Researcher: The target is N-acetylglutamate synthase from Actinomycetes: MINYDGRRFRNPADDDGVIARYHQRGDLVWAYFAGGPVRRGAATGVCERDGVLRLAYTMVLADGAVIAGHTRTTPEHTEHGVLRLREEWERYGSDSATGVSYLEEVR

The starting nanobody, numbered sequentially, is: EVQLVESGGGVVQPGGSLRLSCAASGFTLSSYSMYWYRQAAGIERELIASIASNGYIQYADSVKGRFTISRDNSENTMYLQMNSLRAEDTGLYYCVKAKFRGMYVVFYSFPGHWGQGTLVTVSS

Co-folded model of the target and the binder:
């Protein structure tokens, strides 16, 4: 089981420096994120045996939009040993959509 | 005024190719993340390709290896080259500008402006 506690992640395509901070206790995982157009965001969920995360998230954007959804996050290691997270996301509500995004550990 | 005009859709047989174009006006295309979404009838819109302001590109697994996103900054135009088309690629294809400058965020695209869509039909 990968330990996410105290680890920080960013989307490598994200110029505005949104940073996600992860915390973990047993299989419980939670995260906070902010930066750029994200005023505040949070995610809560569980870590499965192989480090796969199932998270629900919310965030408030700079224009006041309130967003909710969930992700299934699969950990991957790059050739340099950096932890990369592949996030299959689904956004709820009138703007519902699906997609995939990536985070890389900041270090 | 922001405008996005898609073109290049049409009817094609399985295995065929199409090239979609998105002509942008009212903003500098390279300053924003840009997306291609598609929507088949009765299904949620799916983000299939993106290009960030710094040039970073991502694809949905369903199109990876078959579709190529690109942009021409001098023409303020984004493209989607679609090869090896399949029946499940049928749908309305949207060019989408990100809501915020330079943003390709932790969990999703943030769509701001949507084009009208161009229809792609893959049938034998």
């Amino acid at each position: 089981m990968i330990n996410y506690d105290g680890r920080r992640f960013r989307n490598p395509a994200d110029d505005d420096g949104v940073i996600a901070r992860y915390h973990q206790r047993g299989d419980l995982v939670w995260a906070y994120f902010a930066g750029g157009p994200v005023r505040r965001g949070a995610a809560t969920g569980v870590c499965e045996r192989d480090g796969v995360l199932r998270l629900a998230y919310t965030m408030v954007l700079a224009d006041g939009a309130v967003i909710a959804g969930h992700t299934r996050t699969t950990p991957e290691h790059t050739e340099h040993g950096v932890l990369r997270l592949r996030e299959e996301w689904e956004r709820y509500g009138s703007d519902s959509a699906t997609g995939v995004s990536y985070l890389e550990e900041v270090r | 005024e922001v405008q996005l005009v898609e073109s290049g859709g049409g009817v094609v047989q399985p295995g065929g190719s199409l090239r979609l174009s998105c002509a942008a006006s009212g903003f500098t295309l390279s300053s924003y993340s840009m997306y291609w979404y598609r929507q088949a009838a009765g299904i949620e819109r799916e983000l299939i390709a993106s290009i960030a302001s710094n040039g970073y590109i991502q694809y949905a697994d369903s199109v990876k290896g078959r579709f190529t996103i690109s942009r021409d900054n001098s023409e303020n135009t984004m493209y989607l080259q679609m090869n090896s088309l399949r029946a499940e690629d049928t749908g309305l294809y949207y060019c989408v500008k990100a809501k915020f400058r330079g943003m390709y965020v932790v969990f999703y695209s943030f769509p701001g402006h949507w084009g009208q869509g161009t229809l792609v039909t893959v049938s034998s």

Modeller: None of these binders has been made or tested; structures and binding effects alike are predictions.

Researcher: In the binder's CDR3 loop, Gly102 grazes target Asp14. Tell me whether Gly102 to His affects binding.

Modeller: It doesn't appear to in the predictions, so glycine stays. Histidine only brushes target Asp15, probably too lightly to matter.

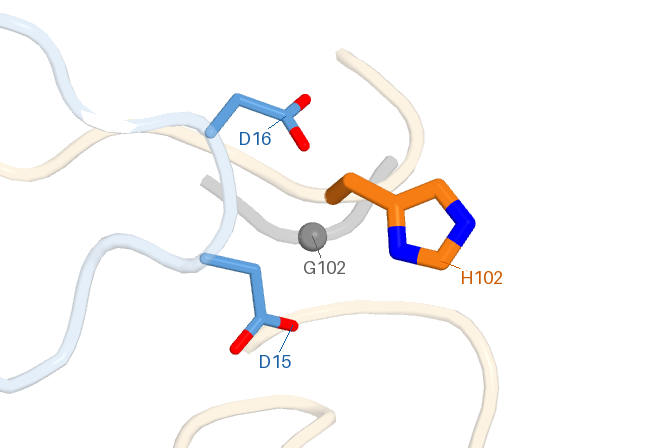
Gly102 to His near target Asp15 and Asp16, with the old side chain gray, the new orange and target residues blue. In every panel, a dashed line is a polar contact in that particular model; only those that persist from model to model count as bonds in the text.

Researcher: Gln58, in CDR2, rests against target Tyr102. Is the effect of Gln58 to Trp on affinity positive, negative, or null?

Modeller: Negative, as predicted affinity goes, so glutamine stays. No reliable pose emerges to explain why.

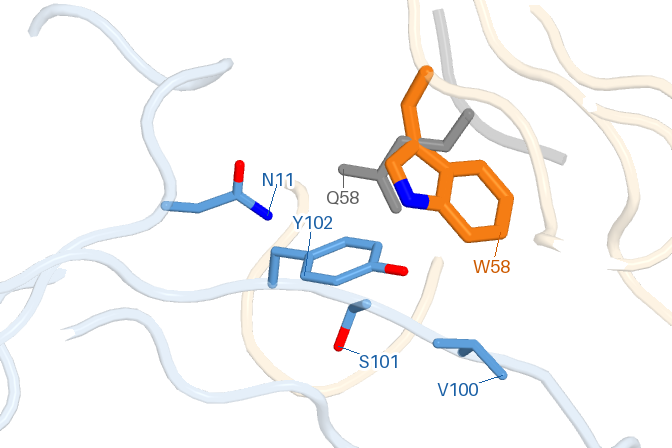
Gln58 to Trp, with target Val100, Ser101 and Tyr102.

Researcher: In CDR3, Met103 touches target Asp16 and Pro37, while Phe107 meets target Phe33, Thr71 and Glu87. Would Met103 to His plus Phe107 to Arg strengthen the grip?

Modeller: No, the predicted grip weakens, and the candidate's placement is uncertain. Arginine may bring charge into a partly greasy site, but either swap could be responsible.

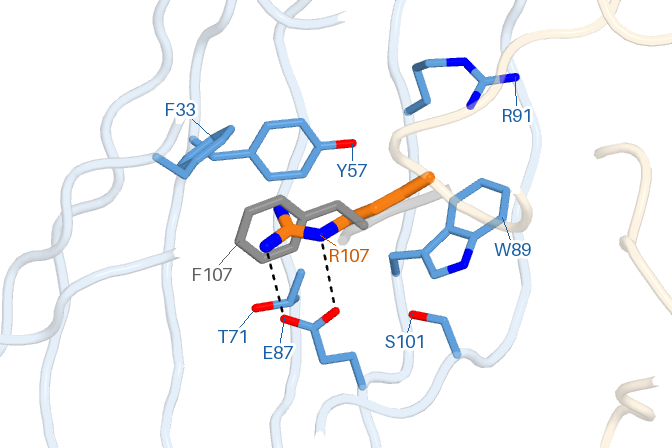
Phe107 to Arg, with target Phe33, Tyr57 and Glu87.

Researcher: Binder Tyr104 lies against target Asn11 and Ala13; binder Ser109's backbone hydrogen-bonds to target Arg91. Tell me whether Tyr104 to Trp plus Ser109 to Leu affects binding.

Modeller: It seems to: computed binding weakens. Both side chains grow, but without a trustworthy structure, crowding is only a guess.

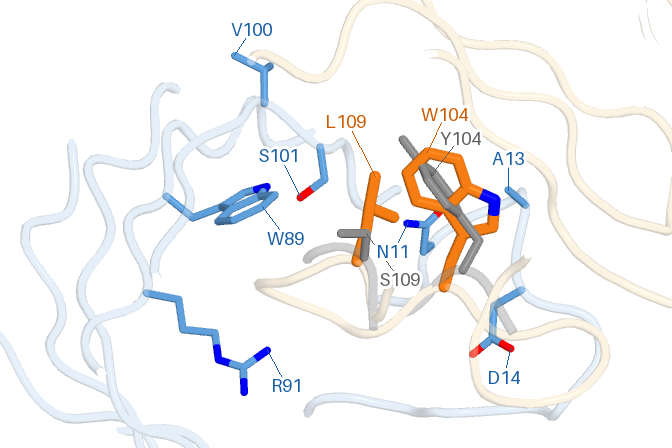
Tyr104 to Trp and Ser109 to Leu, with target Asn11, Ala13 and Arg91.

Researcher: Binder Val106 contacts target Val18 and Leu103, with a backbone hydrogen bond to target Ser101. Is Val106 to Phe positive, negative, or null for affinity?

Modeller: Positive in the model, making this the current lead. The binder shifts, and the ring settles against target Val100 and Ser101. Its larger nonpolar surface may help, though contacts change elsewhere too.

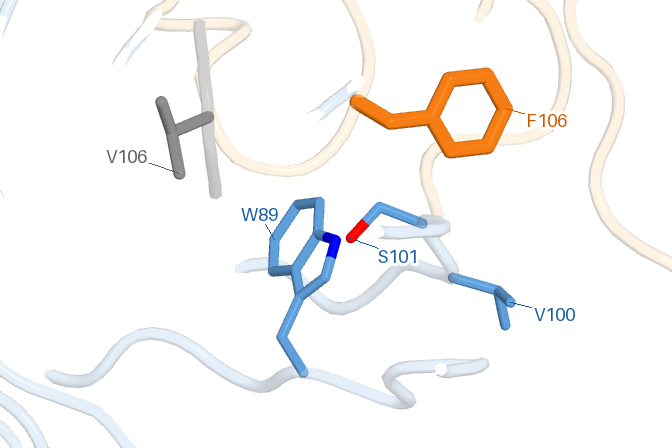
Val106 to Phe, the old binder overlaid on the new pose, with target Trp89, Val100 and Ser101.

Researcher: Would Ser109 to Gly, where the binder's backbone bonds to target Arg91, strengthen that lead's grip?

Modeller: Yes, predicted binding strengthens, and the swap carries forward. Glycine hardly touches Arg91, but binder Pro111 now meets target Arg91 and Asp95, and binder Phe106 reaches target Phe33. Glycine's small size and flexibility probably let the loop reseat.

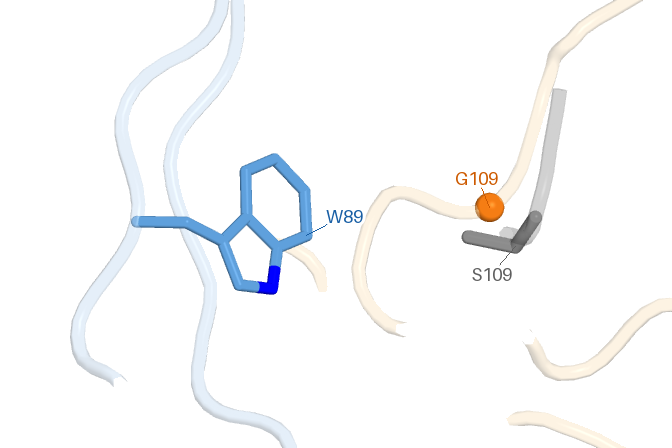
Ser109 to Gly beside target Trp89.

Researcher: Binder Val105 now touches target Asp14, and binder Tyr108 leans on target Trp89. Tell me whether Val105 to Phe plus Tyr108 to Gly affects binding.

Modeller: It seems to: modelled binding improves greatly, and this candidate becomes the current lead. Phe105 sits against target Ala13, its backbone hydrogen-bonding to target Asp14. Gly108 skims target Trp89, Arg91 and Ser101. Relocating the bulk may improve the loop's fit, though neither swap can be credited alone.

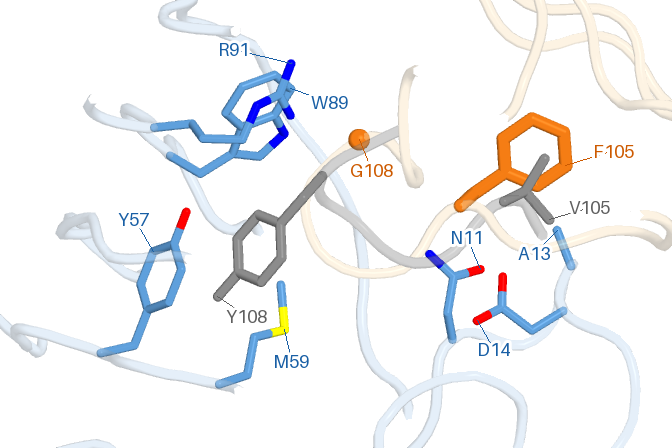
Val105 to Phe and Tyr108 to Gly, with target Ala13, Asp14 and Trp89.

Researcher: Binder Phe106 now nestles against target Val18, Phe33 and Leu103, and binder Phe107 against target Phe33, Tyr57, Thr71 and Glu87. Is Phe106 to Asn plus Phe107 to Val positive, negative, or null?

Modeller: Negative for predicted affinity. Of that packing, Asn106 keeps only Val18 and Val107 only Tyr57. The smaller side chains probably underfill this largely hydrophobic patch.

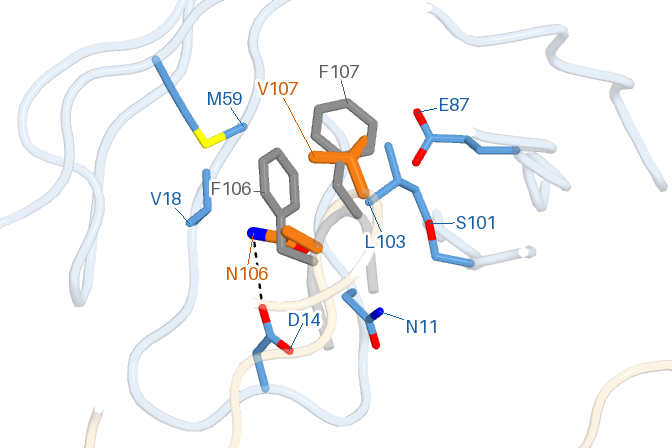
Phe106 to Asn and Phe107 to Val, with target Val18, Glu87 and Leu103.

Researcher: Binder Gly102 brushes target Asp15, and binder Tyr104 covers target Asp14, Asp15, Gly36 and Pro37. Would Gly102 to Ala plus Tyr104 to His tighten the grip?

Modeller: No, the computed grip is far weaker. Alanine makes no lasting contact, while histidine keeps most of tyrosine's partners and hydrogen-bonds to Asp14. Binder Met103 loses a backbone bond to target Asp15, but the contacts don't fully explain so large a drop.

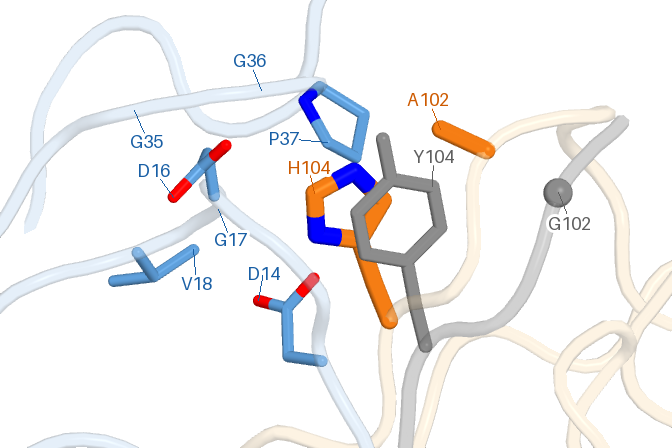
Gly102 to Ala and Tyr104 to His, with target Asp14, Gly36 and Pro37.

Researcher: Binder Phe100 touches target Pro37, Leu61, Ala62 and Asp63; binder Phe110 touches target Pro37, Val38, Met59 and Leu61. Tell me whether Phe100 to Tyr plus Phe110 to Leu affects binding.

Modeller: It seems to: predicted binding weakens. Tyrosine adds hydrogen bonding to Asp63, but leucine misses Val38 and Met59. The lost hydrophobic contact may outweigh the polar gain.

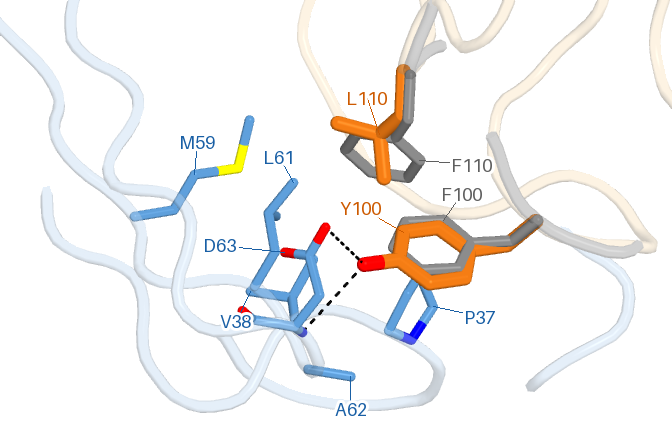
Phe100 to Tyr and Phe110 to Leu, with target Val38, Met59 and Asp63.

Researcher: Binder Pro111 rests on target Arg91 and Asp95. Is Pro111 to Asn positive, negative, or null?

Modeller: Roughly null in the model, so proline stays. Asparagine hydrogen-bonds to Asp95, apparently an even trade for proline's packing.

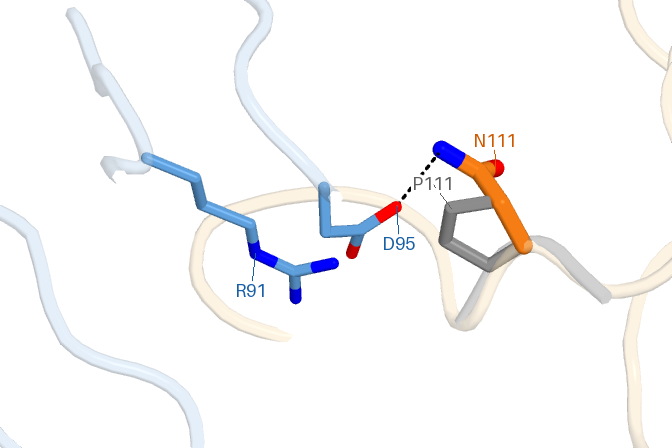
Pro111 to Asn, with target Arg91 and Asp95.

Researcher: Binder Tyr104 spans the target's Asp14 and Pro37 loops, and binder Phe107 adjoins target Phe33 and Tyr57. Would Tyr104 to Asn plus Phe107 to Trp strengthen the grip?

Modeller: No, it is expected to weaken. Tryptophan adds target Met59 and Trp89 and hydrogen-bonds to target Glu87, but asparagine retains only Pro37. Backbone bonds to target Asp14 and Asp15 also disappear, perhaps costing more than the larger ring gains.

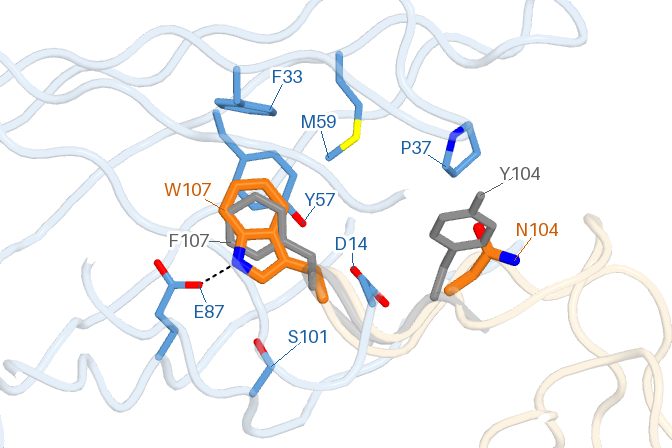
Tyr104 to Asn and Phe107 to Trp, with target Pro37, Met59 and Glu87.

Researcher: Binder Lys99 forms a salt bridge with target Asp63, and binder Phe105 contacts target Ala13. Tell me whether Lys99 to Arg plus Phe105 to Ile affects binding.

Modeller: It seems to: modelled binding weakens. Arginine preserves the bridge, isoleucine touches target Pro37 instead of Ala13, and binder Met103 loses its backbone bonding to target Asp15. The loop may sit less snugly, through either swap.

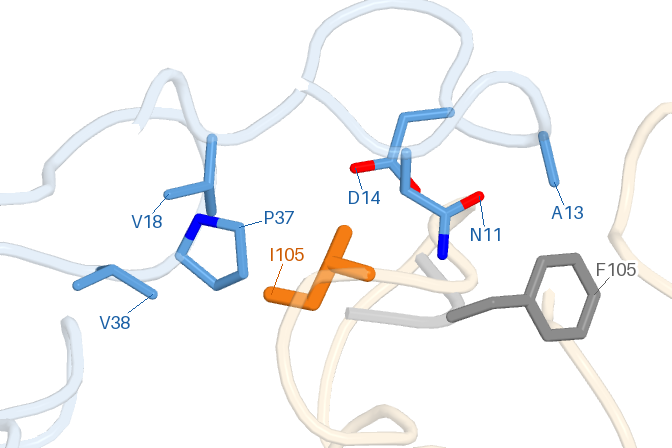
Phe105 to Ile, with target Ala13, Asp14 and Pro37.

Researcher: Binder Phe100 bridges target Pro37 and the stretch from Leu61 to Asp63. Is Phe100 to Ile alone positive, negative, or null?

Modeller: Negative for computed affinity. Isoleucine reaches only Pro37, suggesting that hydrophobicity without the ring's reach is insufficient.

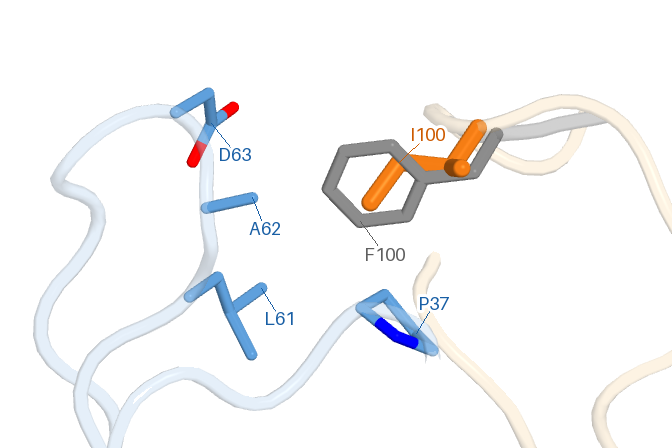
Phe100 to Ile, with target Pro37, Leu61, Ala62 and Asp63.

Researcher: Binder Lys99 pairs with target Asp63, and binder Tyr104 lies along target Asp14 and Asp15. Would Lys99 to Val plus Tyr104 to Glu strengthen the grip?

Modeller: No, the predicted grip loosens. Valine forfeits the salt bridge, and glutamate, against target Ala13 and Asp14, brings negative charge to an acidic loop. Either could hurt.

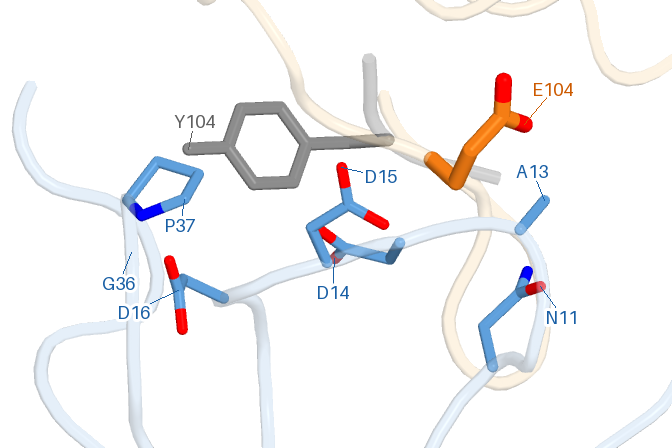
Tyr104 to Glu, with target Ala13, Asp14 and Asp15.

Researcher: Binder Gly109 just grazes target Arg91. Tell me whether Gly109 to Met affects binding.

Modeller: It seems to: predicted binding weakens sharply. Methionine contacts target Trp89 and its backbone bonds to Arg91, but the binder's framework Tyr37 loses its hydrogen bond to that arginine. Bulk here probably disturbs the surrounding fit, consistent with glycine outranking serine.

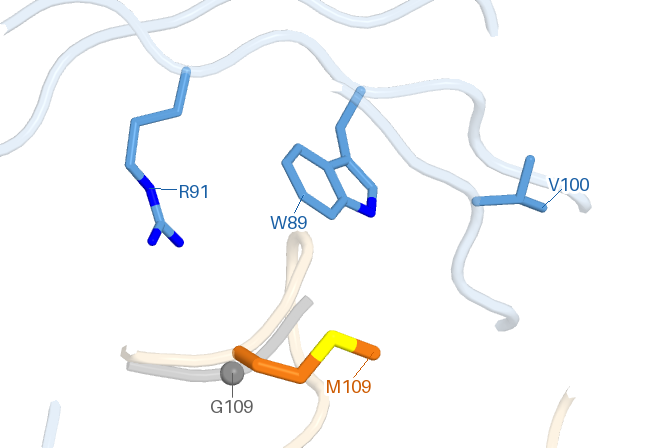
Gly109 to Met, with target Trp89, Arg91 and Val100.

Researcher: Which candidate ranks best overall?

Modeller: The one combining Val105 to Phe, Val106 to Phe, Tyr108 to Gly and Ser109 to Gly. Its interface is confidently modelled, and its predicted binding is far better than the start's: EVQLVESGGGVVQPGGSLRLSCAASGFTLSSYSMYWYRQAAGIERELIASIASNGYIQYADSVKGRFTISRDNSENTMYLQMNSLRAEDTGLYYCVKAKFRGMYFFFGGFPGHWGQGTLVTVSS

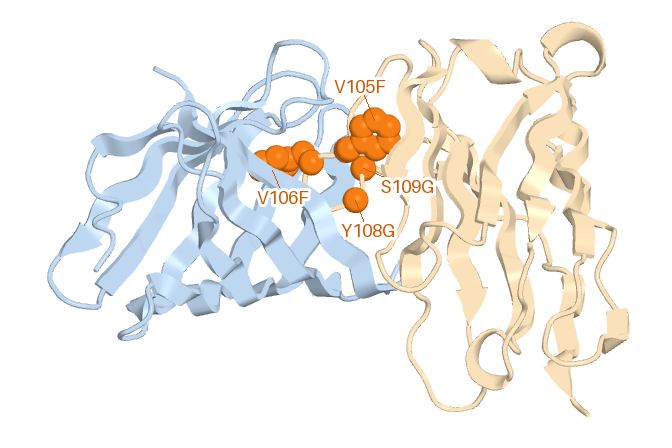
The final complex, target pale blue and binder pale orange, with side chains differing from the start as orange spheres.

Researcher: What does this target want from a binder?

Modeller: The predictions favor an aromatic CDR3. Binder Phe100 and Phe110 cover the hydrophobic surface around target Pro37 and Leu61, binder Phe106 and Phe107 flank target Phe33, and binder Tyr104 and Phe105 line the target's Asp14 loop. Single swaps support phenylalanine at 100 and 106 and glycine at 109; evidence for the other rings and Gly108 comes from pairs.

Polar contacts complete the modelled interface: binder Lys99 and Asp61 form salt bridges with target Asp63 and Arg86 respectively, and framework Arg45 and Leu47 bond backbone to backbone with target Thr98.

The predictions argue against bulk at binder position 109 and tryptophan at 58 and, less certainly, against shrinking those rings or putting charge at 104 or 107. They favor rings on the nonpolar patches, with small, flexible residues beside them.